Antibody binding to a YceI-like protein

The target is a lipid/polyisoprenoid-binding YceI-like domain-containing protein from unclassified Deltaproteobacteria: MKKTRVFWGIAILIVTSSCFHGRSSSGVVGYRGQTVFLKKDLSYKVGVLPKEWRVLKTPVKAAAFHNDGSHATISTDAFCGASFEDLPLKTLTGHLFAGTSKHNVIKEDEFSLDGRGALRTISTGTVDGIALKFDSVVVKKNNCTFDFIYISPPENYDGGVADFENFYIGFSF

The starting antibody Fv, numbered sequentially along each chain, is: VH: EVKLQESGPSLVKPSQTLSLTCSVTGDSIIDMFLSWIRQFPGNRLEYMGFVSSSGSTNYNPSLKSRISITRDTSKNQYYLDLNSVTTEDTAVYYCANLDKGYWGQGTTVTVSS VL: DIELTQSPATLSVTPGNSVSISCRASQSASGWSKINWLFWYQQKSHESPRLLIKYANRLHSGIPSRFSGSGSGTDFTLSINSVETEDLAVYFCQQTHDYLYTFGGGTKLEIK

All structures, and all verdicts on whether binding rises, falls or holds, are computed rather than measured.

Does heavy F33→M + heavy D99→T + light K34→G improve predicted affinity? Heavy F33 lies against target E110, F111, S112 and G117. Heavy D99 touches target S112 and hydrogen-bonds to the backbone of D114 and G115, while light K34 rests on target A162 and E165.

No, predicted affinity drops sharply, and the starting design remains the baseline. The mutant has no reliable pose, so its contacts are unknown. Losing a ring, a charged hydrogen-bond acceptor and a long side chain together may remove too much support.

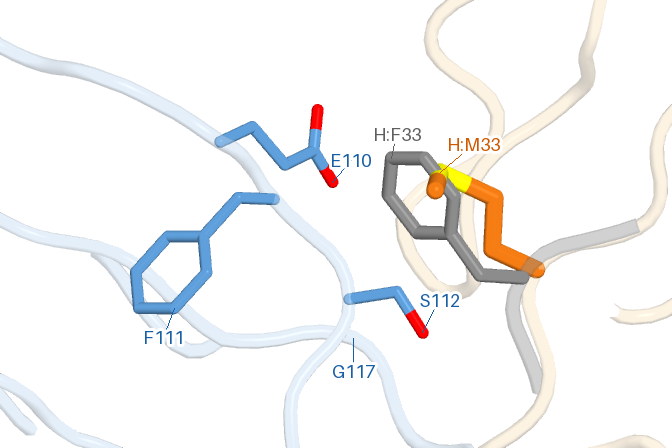
Heavy F33→M, overlaid on the earlier pose near target E110, F111, S112 and G117, with the old side chain gray, the new one orange and the target blue. In every panel, a dashed line is a polar contact in that particular model; the text goes by what most predictions agree on, which may be fewer bonds.

Does heavy F33→Y alone gain or lose predicted affinity? This adds a hydroxyl to the CDR-H1 ring that covers target E110, F111, S112 and G117.

It loses a great deal, and the baseline stands. The tyrosine leaves target E110, meets R116 and forms a backbone hydrogen bond with G115. Light Y99 also shifts, releasing target D109 and engaging F111. The hydroxyl may fit poorly here and displace the surrounding loops.

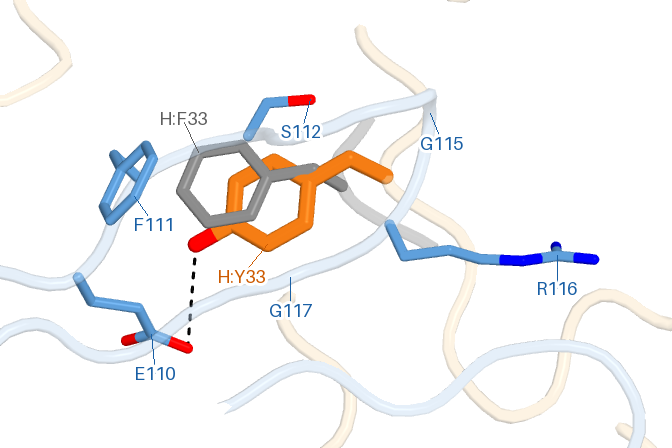
Heavy F33→Y with target E110, F111, S112 and G115 to G117.

With heavy F33→W, is predicted binding increased, decreased or unchanged? The same phenylalanine, over target E110 to S112 and G117, gives way to a larger ring system.

Increased, and this mutant becomes the baseline. Tryptophan keeps target E110, F111 and S112 but no longer touches G117. It gains no new partner, so the contacts alone do not explain the result, though its broad face may cover this strand more snugly.

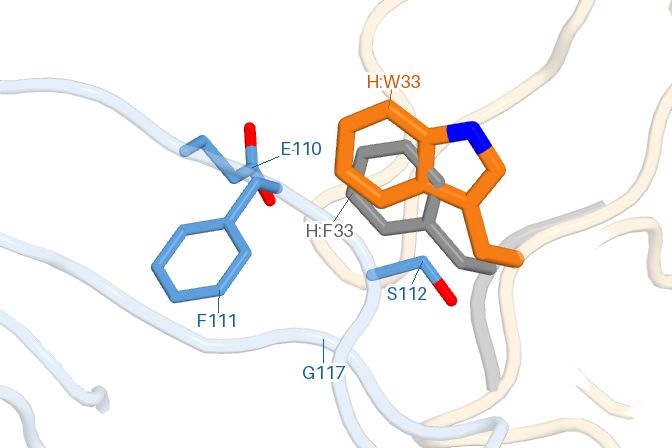
Heavy F33→W with target E110, F111, S112 and G117.

What is heavy S53→A + heavy D99→N + light W32→T likely to do to binding? In the baseline, heavy S53 hydrogen-bonds to target E110, and heavy D99 to target S112 and the backbone of D114 and G115. Light W32 spreads across target K107, D109, R120 and I122.

It is predicted to diminish binding, so the swaps are dropped. Heavy N99 still bonds to the same residues, but heavy A53 loses its hydrogen bond, light T32 only grazes target K107, and light Y99 releases target D109. Losing the tryptophan's wide coverage is a plausible cause, although no swap is isolated.

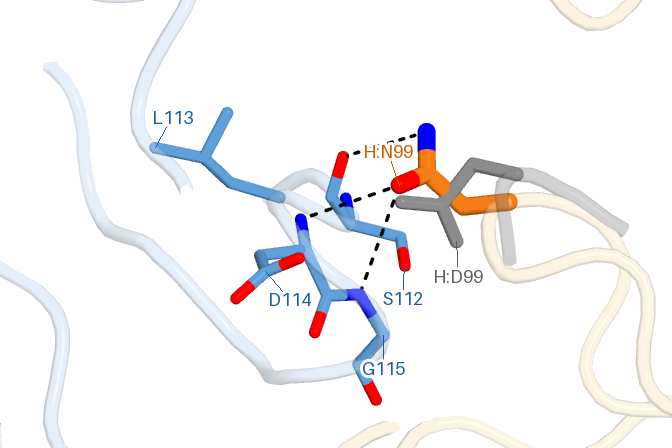
Heavy D99→N with target S112, L113, D114 and G115.

How would you characterise the predicted effect of light S33→A + light I35→L + light Y99→W? Light S33 brushes target R120 and E165, and light I35 sits against E165, Y168 and I169 on a target helix. Light Y99 hydrogen-bonds to target D109 and the backbone of E110.

Strongly unfavourable: modelled binding suffers, and the baseline is kept. No dependable pose emerges. Leucine's different branching might fit the helix badly, or tryptophan might be too bulky for the tyrosine's hydrogen bonds, but these remain guesses.

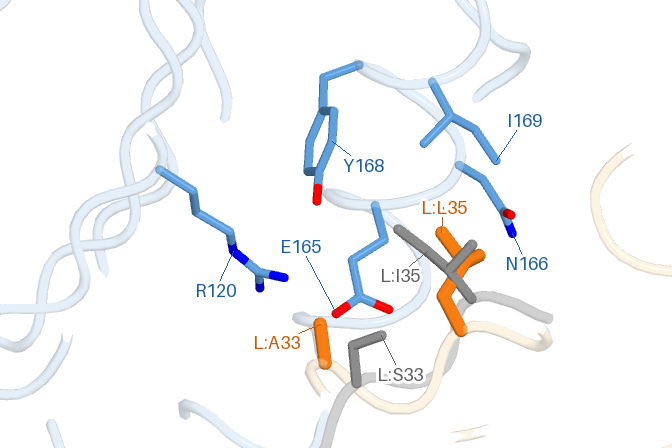
Light I35→L and light S33→A with target R120, E165, N166, Y168 and I169.

Does heavy W33→N + light S33→H favour or disfavour predicted binding? Heavy W33 covers target E110 to S112, whereas light S33 hardly reaches target R120 and E165.

It strongly disfavours it, and neither swap is retained. Heavy N33 hydrogen-bonds to target S112 and the backbone of G115 and G117, and light H33 to target D109 and R120. However, heavy position 33 leaves target E110 and F111, heavy S54 and D99 each lose a hydrogen bond, and light I35 leaves target Y168. The new polar contacts probably cannot replace the ring's packing, though the histidine may share responsibility.

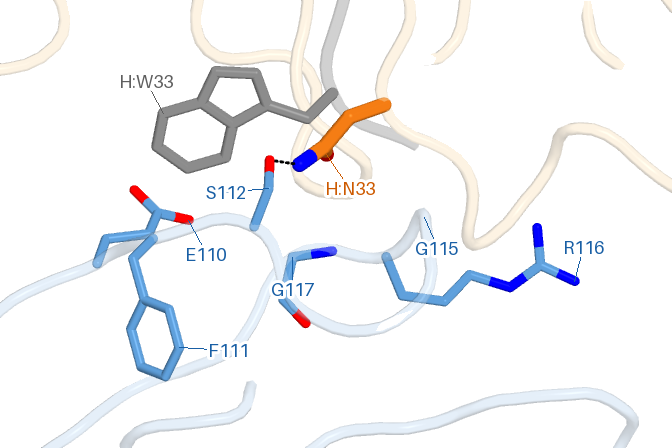
Heavy W33→N with target E110, F111, S112 and G115 to G117.

Can you tell whether heavy S53→N improves predicted affinity? This CDR-H2 serine hydrogen-bonds to target E110.

No, predicted affinity is about steady, and the baseline keeps serine. Asparagine gives up that bond and leans on target G117, while light R58 regains contact with target I169. The bond seems dispensable, perhaps because heavy S52 and S54 also hold target E110.

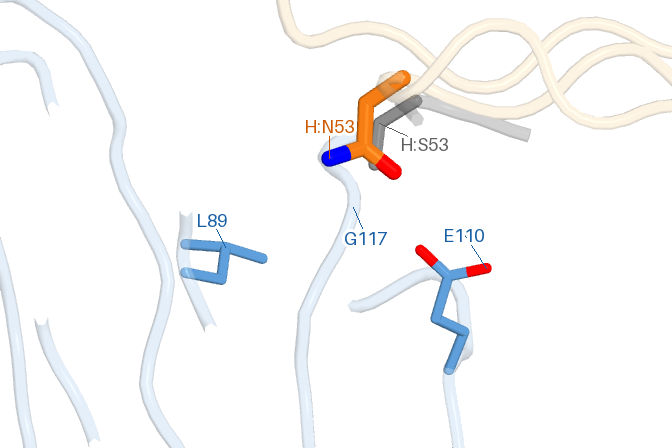
Heavy S53→N with target L89, E110 and G117.

Is heavy I30→K + light T96→E expected to gain or lose affinity? Neither the CDR-H1 isoleucine nor the CDR-L3 threonine has a stable contact with the target.

It gains predicted affinity, and both swaps enter the baseline. Heavy K30 forms a salt bridge with target D86, despite lying near the like-charged target K140. Light E96 still makes no lasting contact, while light K34 gains packing on target E165. The salt bridge is a tempting explanation, but an indirect effect of light E96 cannot be excluded.

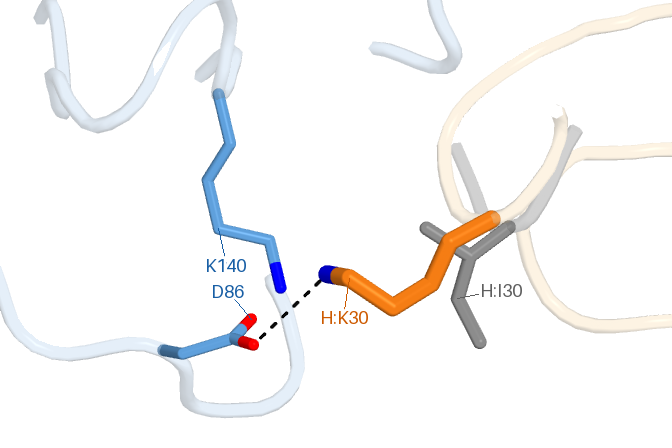
Heavy I30→K with target D86 and K140.

Would you class predicted binding after light Y99→H as increased, decreased or unchanged? The CDR-L3 tyrosine hydrogen-bonds to target D109 and the backbone of E110.

Essentially unchanged, so the baseline stays. Histidine reproduces both bonds, suggesting that either polar ring can serve this edge of the strand.

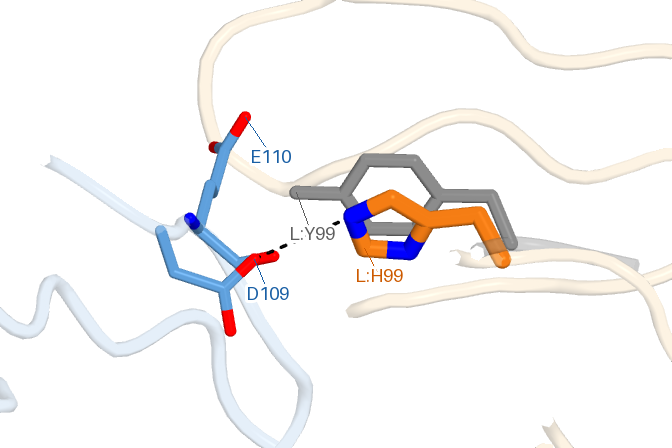
Light Y99→H with target D109 and E110.

What is heavy D99→E + light S33→T + light Y99→H likely to do to binding? Heavy D99, in CDR-H3, bonds to target S112 and the backbone of D114 and G115. Light S33 skims target R120 and E165, and light Y99 bonds to target D109 and E110.

It is predicted to enhance binding, and all three swaps carry forward. Heavy E99 keeps the aspartate's bonds and also reaches target L113. Heavy N97 switches from target G115 to S112, light K34 picks up target V161, and light W37 leaves target F111. Since light H99 was neutral alone and light T33 remains marginal, glutamate's extra reach is the likeliest contributor, though it is not tested separately.

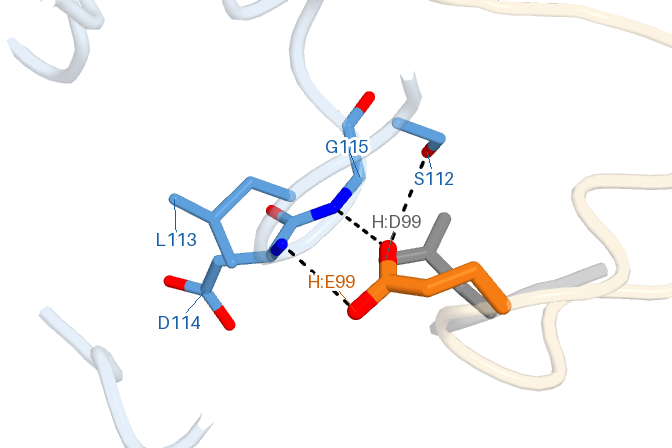
Heavy D99→E with target S112, L113, D114 and G115.

How does heavy K100→N + light T33→N affect modelled binding? Heavy K100 lies along target D114 and G115 and forms a salt bridge with D114, close to target K141. Light T33 has only glancing contact with target R120 and E165.

Unfavourably: modelled binding suffers, and the baseline is unaltered. Heavy N100 offers just a hydrogen bond to the backbone of target D114, and heavy E99 loses its bond to target G115 as nearby contacts rearrange. Light N33 stays peripheral, so the missing lysine charge and packing probably matter most.

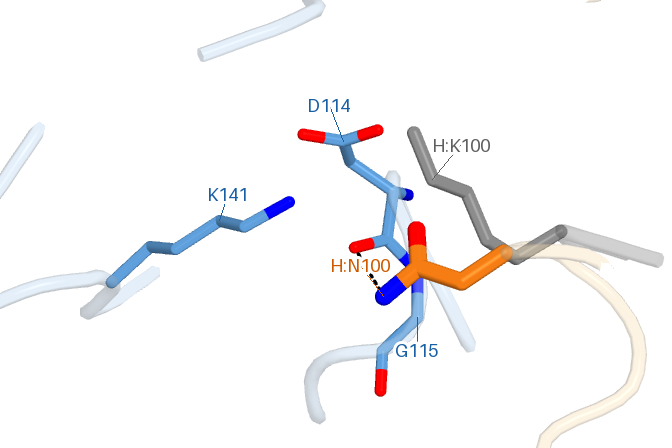
Heavy K100→N with target D114, G115 and K141.

Does light K34→H + light R58→K favour or disfavour predicted binding? Light K34 rests on target V161, A162 and E165, with its backbone bonded to E165. Light R58, in CDR-L2, bonds to the backbone of target N166 and touches I169.

It does neither appreciably, and the swaps are set aside. Light H34 loses target V161 but adds a hydrogen bond to E165. Light K58 bonds to target N166 but leaves I169. These gains and losses along the helix may cancel.

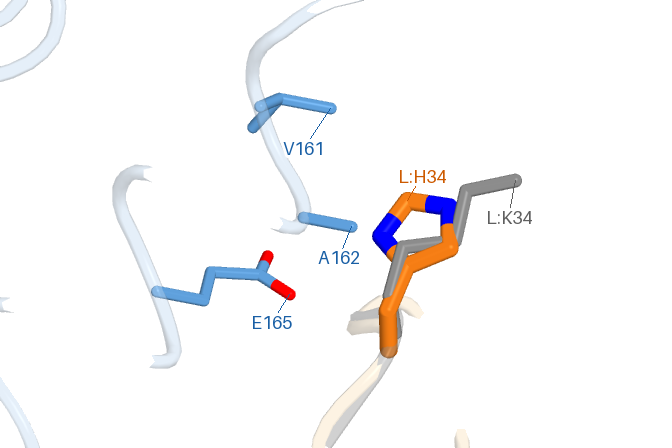
Light K34→H with target V161, A162 and E165.

Would heavy K30→Y improve predicted affinity? The lysine pairs with target D86 while sitting near target K140.

No, predicted affinity holds roughly steady, and lysine stays in the baseline. Tyrosine scarcely contacts either residue. The salt bridge therefore seems inessential, perhaps offset by repulsion from target K140, which weakens it as an explanation for the earlier gain.

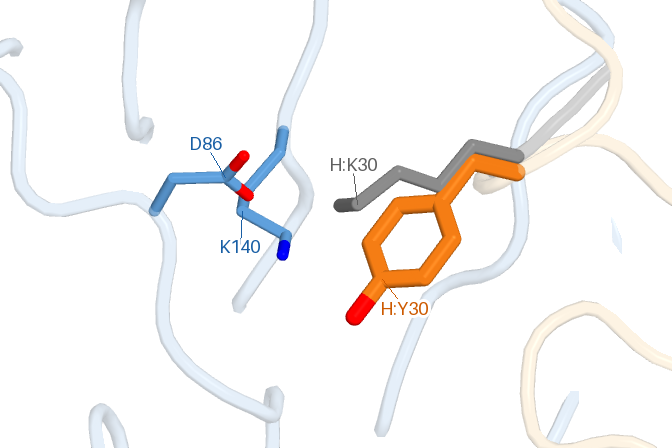
Heavy K30→Y with target D86 and K140.

Does heavy S56→K + light K34→R gain or lose predicted affinity? Heavy S56 just brushes target E110, and light K34 lies along target V161, A162 and E165.

Neither; predicted affinity is about conserved, and the baseline remains. Heavy K56 still only grazes target E110. Light R34 keeps the helix contacts and adds a salt bridge to target E165, but its closeness to target R120 may cancel that benefit.

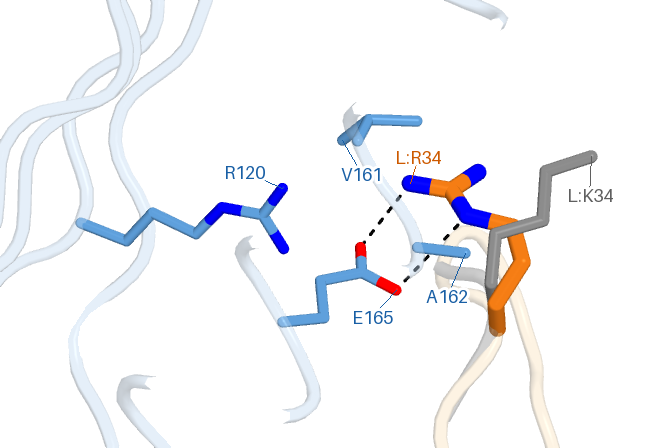
Light K34→R with target R120, V161, A162 and E165.

The best design overall, predicted to bind far better than the start and with a confidently modelled interface, carries heavy I30→K + heavy F33→W + heavy D99→E + light S33→T + light T96→E + light Y99→H: VH: EVKLQESGPSLVKPSQTLSLTCSVTGDSIKDMWLSWIRQFPGNRLEYMGFVSSSGSTNYNPSLKSRISITRDTSKNQYYLDLNSVTTEDTAVYYCANLEKGYWGQGTTVTVSS VL: DIELTQSPATLSVTPGNSVSISCRASQSASGWTKINWLFWYQQKSHESPRLLIKYANRLHSGIPSRFSGSGSGTDFTLSINSVETEDLAVYFCQQEHDHLYTFGGGTKLEIK

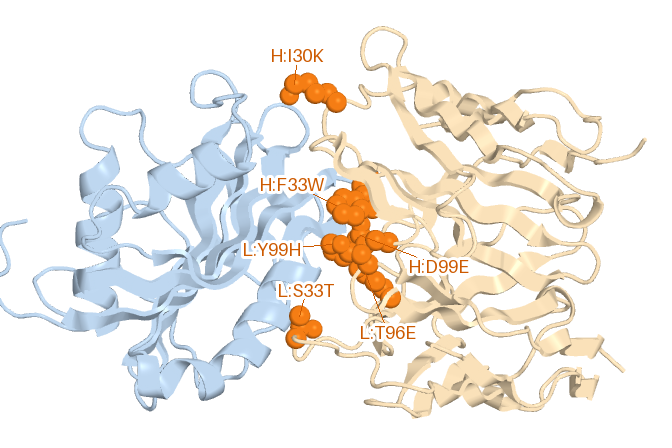
The final complex, with the target pale blue, the binder pale orange and the side chains that differ from the start as orange spheres.

For this target, the predictions favour tryptophan at heavy 33 over the target's E110 to S112 strand, with heavy S52 and S54 bonding to target E110. The turn around target D114 appears to suit glutamate at heavy 99 and lysine at heavy 100. Heavy D27 and D31 pair with target R116 and K140, though neither was varied.

In the light chain, the favoured designs keep a broad ring at 32, isoleucine at 35 against the target helix, and tyrosine or histidine at 99 for target D109 and E110. Light 34 tolerates lysine, arginine or histidine in the combinations tried.

The predictions argue most clearly against tyrosine at heavy 33. With less certainty, because the swaps came in groups, they discourage removing the ring at heavy 33 or light 32, or the charge at heavy 100. Salt bridges added beside a like charge, as at heavy 30 and light 34, show no clear predicted benefit of their own.